Q: The target is a bacterial DUF6596 domain-containing protein: MLLTDARRAARTGPSGELVPMAEQDRSLWRAGDIAEGIDIITAALPRGEVGPYQLQAAIAALHDEAPDYASTDWPQITLLYERLLALADNPVVSLNHAVAVAMSRGPEEGLRLVDLVADRLRDDHRVAAVRAHLLEMLGDDTAARESYRTAAKQAKSLPQQRYLNARAARLD

The starting nanobody, numbered sequentially, is: EVQLVESGGGLVQAGGSLRLFCAASGFTVSGALMAWLRQAPGKRREWVALILSGGSTFYADSVKDRFTISRDNAKNTVSLQMNSLKPEDTAIYFCARPEEGGRELWGQGTQVTVSS

A model of the two together, with the target as the first chain:
């Protein structure tokens, strides 16, 4: 399997749109694109249900302090999610925690955590979308494509459906 | 051996100020995520303040603008300056370093009592 030049025609932005990207670091671009896509799909934490907003603000600050998505301090974000979960059990927080674990310790461990939360978020497109991104990180393009299409069928907004179908089409 | 030791607690009148200290040994505070938590009798432990490895600080709404977390790298300590104290601030205050897997390293705590 050959890695392709990041400058070829298909780069997908947050809404499924094609965007120009710098050519200087293809691995940084690909990691940043995947991390950005996961952030868009997993949505912000529910207001008022997840414990102290201060921990949520700290997680947001760690994202904002990073000069790009590949430089994000995922180990520190993981620690903060674990503190949120100790204060209030929330399946959306658990899904976001799985993403942080995947980015800090690898997508295989992240996938195991996604599967543990899946029954608590039945038919929520975010589970299938996160699973798809993590499978893509592992290079399992067949499984990733199927999970992106599942997420697109479950998504209720047209921009999300477009984004997820575009991600699936990139893996053909 | 990694330890945290809190100090500086005591009895203080409402509206007063107090400064807590947390001395760390076995690691340096300069690159660590550090936090203050508190536990009132019969209540769950709650986050009061945190300082990120990069230095950004965050506070519970109940203490915002009254409390300040800071770190002194030369002394290897974290401190909590508490101003405009209220009776509801009465608690045992703990210094903590979060660890992977949801575990935390704690000190033994220091009692703060605010009388009305």
């Amino acid at each position: 399997m050959l890695l392709t030049d990041a400058r070829r025609a298909a780069r997908t932005g947050p809404s499924g749109e094609l965007v120009p990207m710098a050519e200087q670091d293809r691995s940084l671009w690909r990691a940043g694109d995947i991390a950005e896509g996961i952030d868009i799909i997993t949505a912000a934490l529910p207001r008022g249900e997840v414990g102290p907003y201060q921990l949520q603000a700290a997680i947001a600050a760690l994202h904002d302090e990073a000069p790009d998505y590949a430089s994000t301090d995922w180990p520190q974000i993981t620690l903060l999610y674990e503190r949120l979960l100790a204060l209030a059990d929330n399946p959306v927080v658990s899904l976001n925690h799985a993403v942080a674990v995947a980015m800090s310790r690898g997508p295989e461990e992240g996938l195991r955590l996604v599967d543990l939360v899946a029954d608590r978020l039945r038919d929520d497109h975010r589970v299938a979308a996160v699973r798809a991104h993590l499978l893509e990180m592992l290079g399992d393009d067949t499984a990733a494509r199927e999970s992106y299409r599942t997420a697109a069928k479950q998504a209720k907004s047209l921009p999300q459906q477009r984004y997820l179908n575009a991600r699936a089409a990139r893996l053909d | 051996e990694v330890q945290l030791v809190e100090s500086g607690g005591g009895l203080v009148q409402a509206g007063g100020s107090l400064r807590l200290f947390c001395a760390a040994s076995g690691f340096t505070v300069s690159g660590a995520l550090m936090a203050w938590l508190r536990q009132a009798p019969g209540k769950r432990r709650e986050w009061v303040a945190l300082i990120l490895s990069g230095g950004s600080t965050f506070y519970a709404d109940s203490v915002k603008d009254r409390f300040t977390i800071s770190r002194d790298n030369a002394k290897n300590t974290v401190s909590l300056q508490m101003n405009s104290l209220k009776p509801e601030d009465t608690a045992i205050y703990f210094c903590a370093r979060p660890e992977e897997g949801g575990r935390e390293l704690w000190g033994q705590g220091t009692q703060v009592t605010v009388s009305s």

A: Every structure here is predicted, and every binding outcome is computed from those structures rather than measured.

Q: The first step is F58N+G102F. In the nanobody's CDR2, F58 rests against target A57 and A58; in CDR3, the G102 backbone hydrogen-bonds to target E82 and R83. What happens?

A: The modelled interaction gets much weaker, with no reliable placement on the target. Lost nonpolar contact or crowding at the glycine could be responsible. The starting design remains the reference.

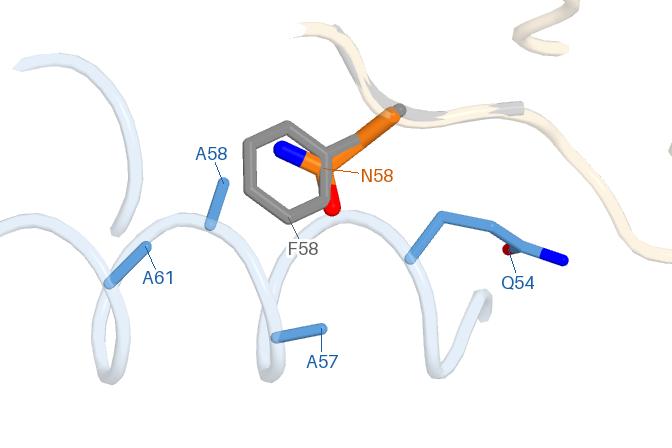
F58N overlaid on the reference pose near target A57 and A58, with the old side chain gray, the new orange and target residues blue. Throughout, dashed lines are the polar contacts of just the one model drawn; the discussion ignores those that don't recur across predictions.

Q: What about F58I+E100P? F58 covers those alanines, while CDR3's E100 only grazes target L79, E82 and R105.

A: Predicted binding is about the same, so neither change is kept. I58 contacts target Q54, A57 and A58, P100 meets target L79, and the nanobody's S53 loses its backbone hydrogen bond to target Q76. Another sizeable nonpolar side chain apparently can serve at 58.

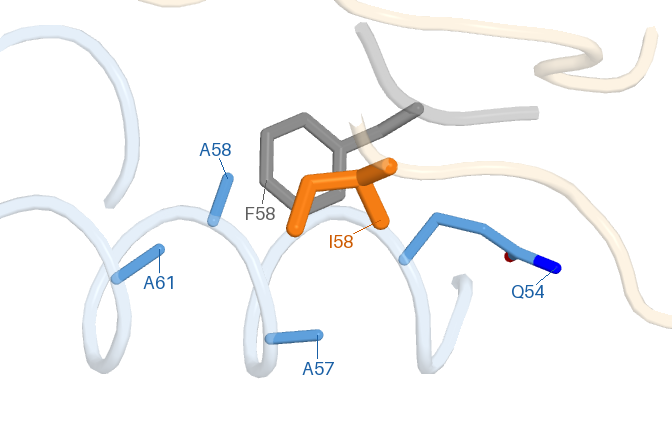
F58I beside target Q54, A57, A58 and A61.

Q: And G102V alone, where the backbone bonds to target E82 and R83?

A: By the model, the variant is far less likely to bind, and it finds no convincing pose. The loop probably needs glycine's small size or backbone freedom here.

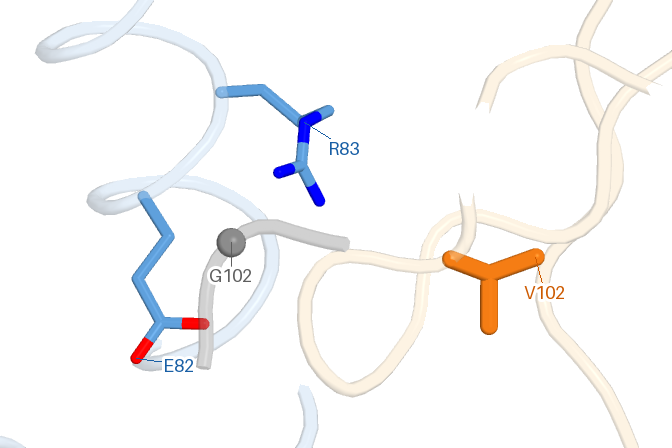
G102V overlaid on the reference pose near target E82 and R83.

Q: Next is Y59D in CDR2, where the tyrosine just brushes target Q54.

A: The modelled interaction gets stronger, and this becomes the reference. D59 also only brushes Q54, so the contacts leave the gain unexplained.

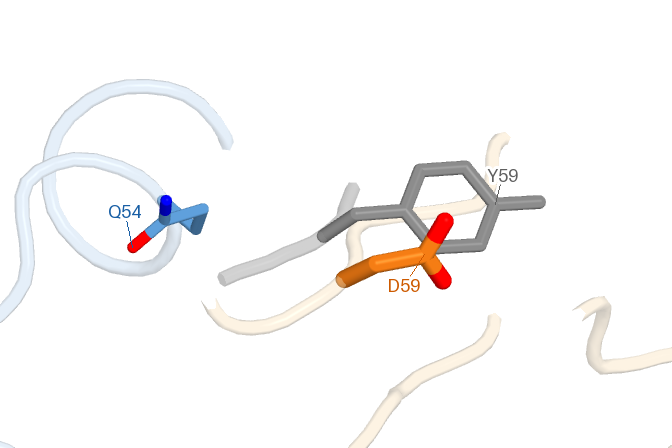
Y59D beside target Q54.

Q: How does S53G+F58N fare? CDR2's S53 hydrogen-bonds to target Q76 through backbone and side chain, and F58 lies on the target's alanines.

A: Predicted binding falls sharply, leaving no dependable pose. The pair removes a hydroxyl and a nonpolar ring, and either loss might matter.

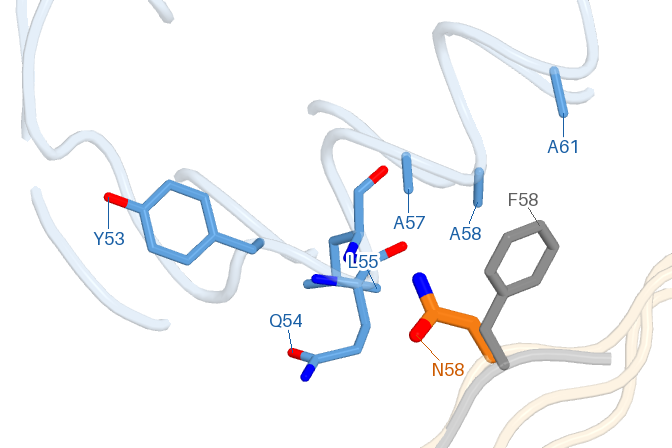
F58N overlaid on the reference pose near target Q54, A57 and A58.

Q: F58Y+G101P alters the ring on target A57 and A58, plus a CDR3 glycine whose backbone bonds to target E82. The result?

A: It is much less likely to bind, by the model, and its placement is uncertain. Proline lacks a backbone NH and restricts the loop, which could break that bond, though tyrosine's hydroxyl may also contribute.

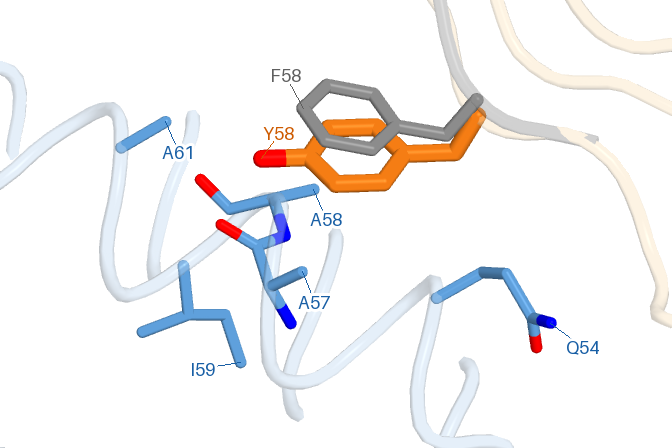
F58Y overlaid on the reference pose near target A57, A58 and A61.

Q: What does F58G do by itself at those alanines?

A: It greatly weakens the modelled interaction, and no credible pose remains. Since isoleucine was tolerated, the likely need is nonpolar bulk covering this patch of target helix.

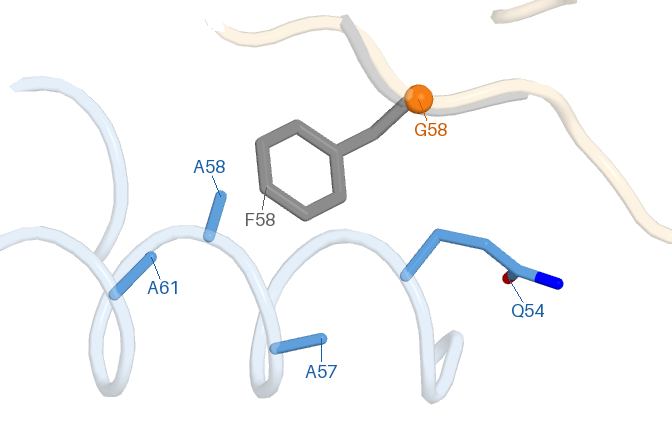
F58G overlaid on the reference pose near target A57 and A58.

Q: Now D59N+E99G. D59 lightly touches target Q54, and CDR3's E99 lightly touches target L79 and E82.

A: The model makes binding far less likely and cannot settle on a complex. Such faint contacts explain little; the loss of two negative charges or a looser CDR3 might be involved.

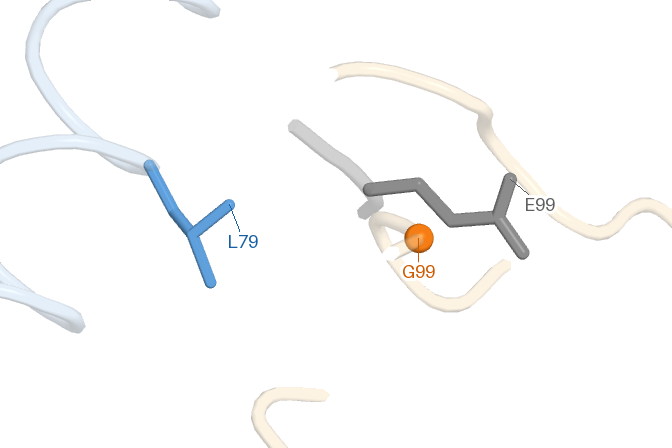
E99G overlaid on the reference pose near target L79.

Q: And F58S+E99N, replacing the ring on the target's alanines and that same glutamate?

A: The modelled interaction is much weaker, without a trustworthy pose. Small, polar serine probably covers the alanines poorly, although E99N's share is unknown.

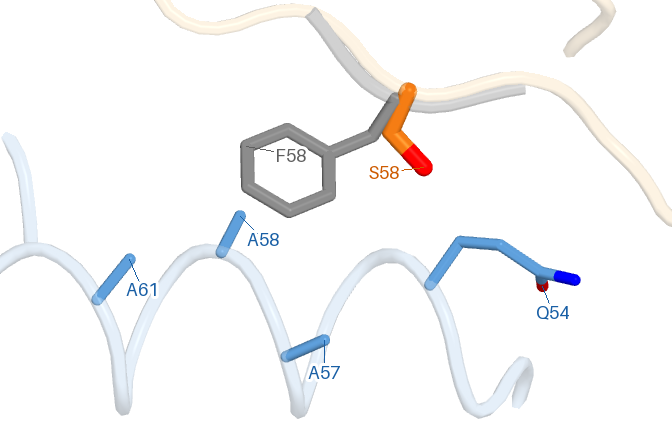
F58S overlaid on the reference pose near target A57 and A58.

Q: G101V changes only the glycine whose backbone bonds to target E82. What follows?

A: A large drop in predicted binding, with no well-defined complex. As at 102, a side chain may crowd the target or disturb the loop's shape.

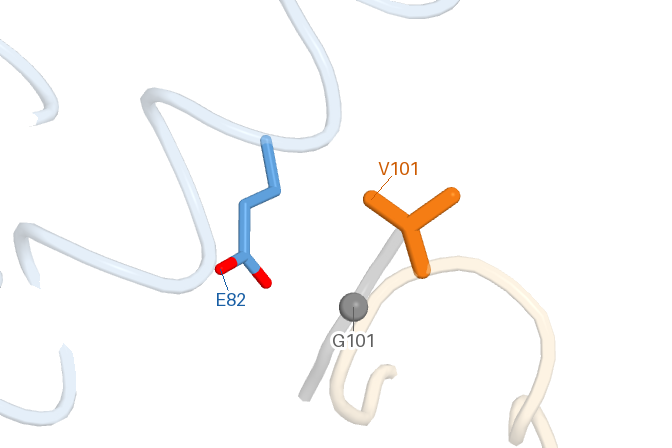
G101V overlaid on the reference pose near target E82.

Q: What about G31S+S53R? CDR1's G31 has no consistent target contact, and S53 hydrogen-bonds to target Q76.

A: This pair is more likely to bind, by the model, and becomes the reference. R53 keeps the backbone bond to Q76, packs against it and forms a salt bridge with target D73, while S31 makes no lasting contact. In the framework, R44 gains a salt bridge with target E49, though like charges also approach: R44 near target R83, and the nanobody's E46 near E49. Pairing with D73 plausibly helps, but neither change is tested alone.

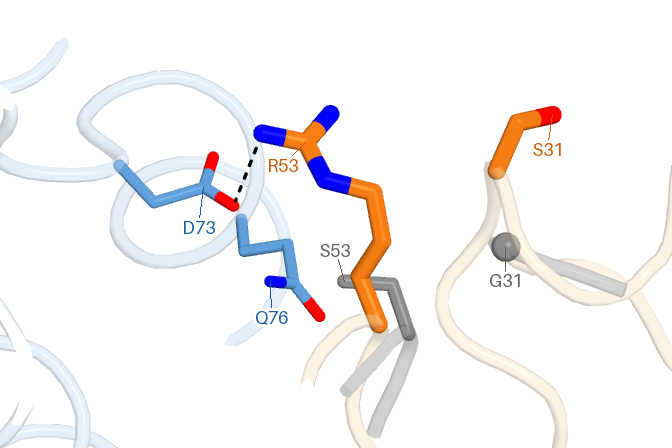
S53R and G31S with target D73 and Q76.

Q: Then L52I+G54Y, both in CDR2. L52 sits against target A58 and L62, and G54 has no regular contact.

A: The modelled interaction strengthens, making this the reference. I52 contacts target A61 and L62. Y54 lies against target L62, E65 and A66 and hydrogen-bonds to the backbone of target S71. The nanobody's S31 gains a backbone bond to target Q76, and R53 now packs against target D73. Tyrosine seems to fill unused surface while anchoring its hydroxyl, though the credit belongs to the pair.

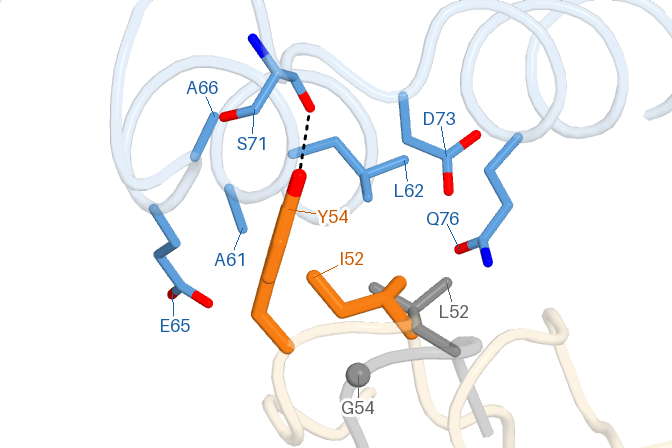
L52I and G54Y with target A61, L62, E65, A66 and S71.

Q: How about I52V+G101Q? I52 touches target A61 and L62, and G101 bonds to target E82.

A: Binding becomes far less likely in the model, with no firm pose. Replacing G101 may be enough, given G101V, but the shorter side chain at 52 could also lose contact.

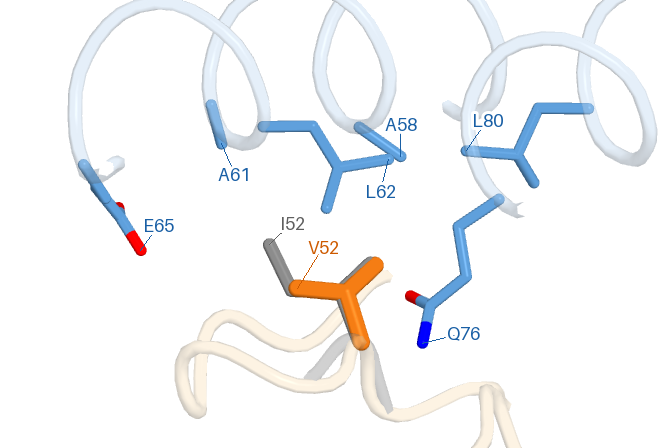
I52V overlaid on the reference pose near target A61 and L62.

Q: In R53F+P98I, the arginine pairs with target D73 and bonds to target Q76, while CDR3's P98 grazes target L79. What is the outcome?

A: The modelled interaction weakens greatly, and the pose becomes unreliable. Phenylalanine cannot form the salt bridge, and removing proline may reshape CDR3; the effects cannot be separated.

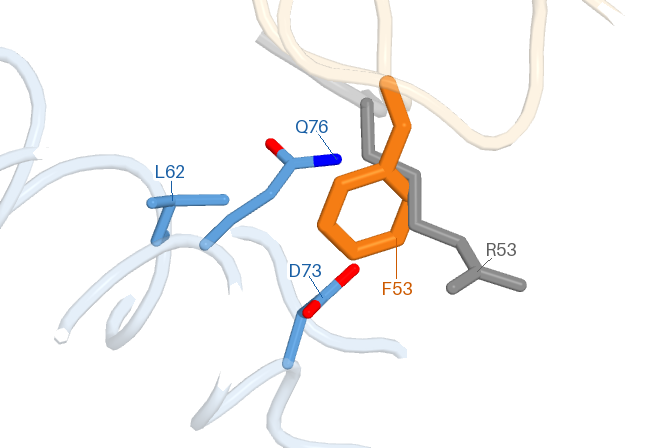
R53F overlaid on the reference pose near target D73 and Q76.

Q: And L33K in CDR1, where leucine nestles against target Q76, L79 and L80?

A: It is far less likely to bind, by the model, which gives no secure placement. Burying a charge against the target's leucines is probably costly.

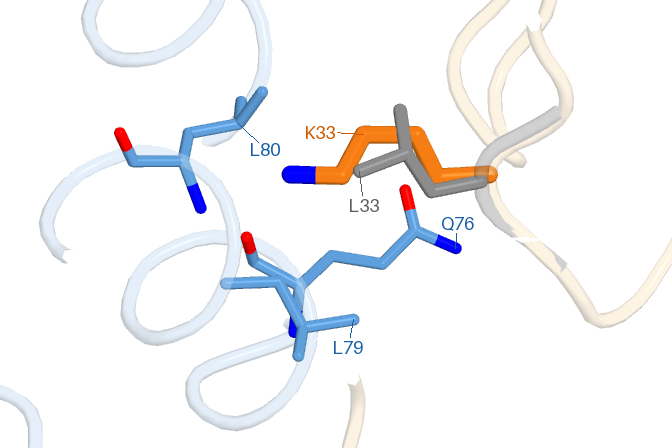
L33K overlaid on the reference pose near target Q76, L79 and L80.

Q: L50Q replaces a CDR2 leucine in light contact with target V50, L55, A58 and L80. What does that do?

A: Predicted binding is weaker, so the reference stays. Q50 packs against target Q54 and hydrogen-bonds to its backbone. The nanobody's W47 also bonds to Q54, and its E104 gains a salt bridge with target R83. However, its R44 and E46 lose contacts with target E49, and W47 loses a backbone bond to target V50. A polar group in these nonpolar surroundings may shift the framework.

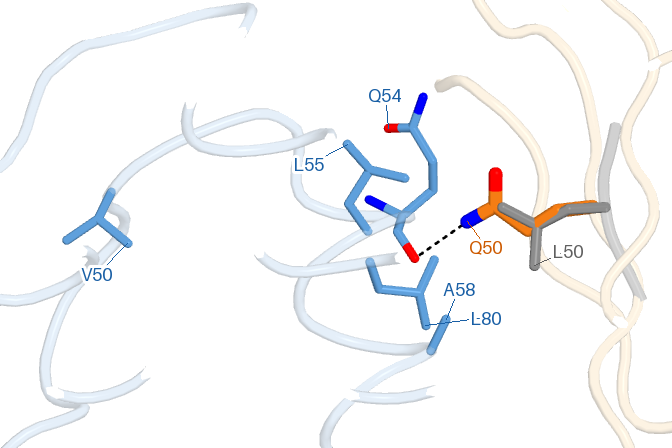
L50Q among target V50, Q54, L55, A58 and L80.

Q: What about L50E+G101N, at that leucine and the glycine bonded to target E82?

A: The modelled interaction gets much weaker, with no clear pose. Both are plausible causes: a charge enters a nonpolar pocket, and the loop loses a glycine.

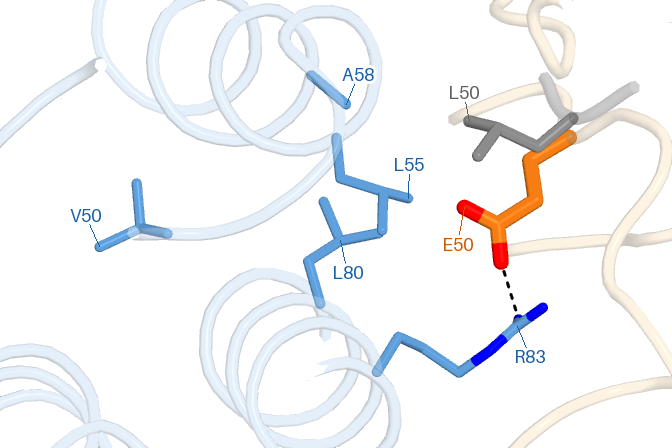
L50E overlaid on the reference pose near target V50, L55, A58 and L80.

Q: And S56N in CDR2, where serine hydrogen-bonds to target E65?

A: Predicted binding is essentially unchanged, and the change is not kept. N56 only skims target A61 and E65, and the nanobody's G102 loses its bond to target E82. Neither hydrogen bond appears indispensable.

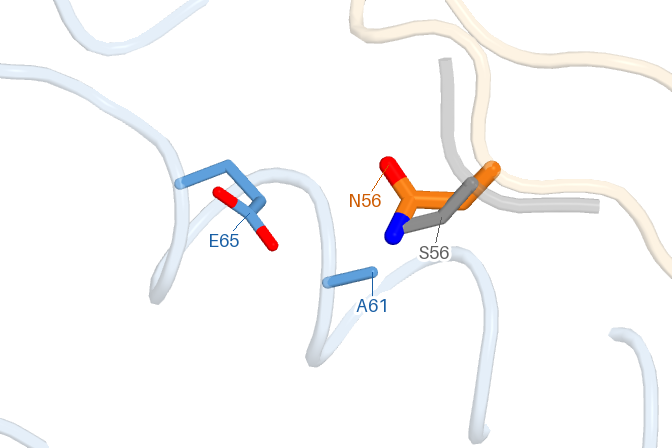
S56N beside target A61 and E65.

Q: Which design is best overall?

A: The one carrying G31S+L52I+S53R+G54Y+Y59D. It has a confidently predicted interface and, by the model, is far more likely to bind than the start.

Its sequence is: EVQLVESGGGLVQAGGSLRLFCAASGFTVSSALMAWLRQAPGKRREWVALIIRYGSTFDADSVKDRFTISRDNAKNTVSLQMNSLKPEDTAIYFCARPEEGGRELWGQGTQVTVSS

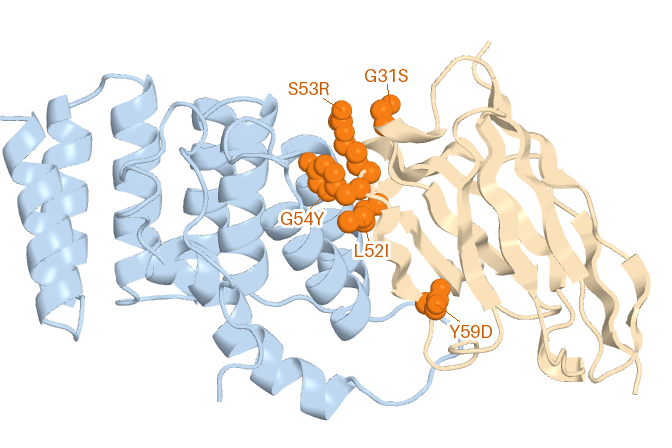
The final complex, with the target pale blue, the nanobody pale orange and side chains that differ from the start as orange spheres.

Q: What does this target want from a binder?

A: The predictions favor nonpolar side chains on its helices: leucine at nanobody positions 33 and 50, and phenylalanine or isoleucine at 58, over target A57 and A58. They favor I52 with Y54 around target L62, and R53, introduced with S31, facing target D73 and Q76. Aspartate is preferred over tyrosine at 59, for unclear reasons, while 56 accepts serine or asparagine. The framework's R44 and W47 meet target E49 and V50, and CDR3 approaches target E82 through glycines at 101 and 102. The predictions argue against replacing either glycine, stripping the bulk from 58, or putting charge at 33 or polarity at 50.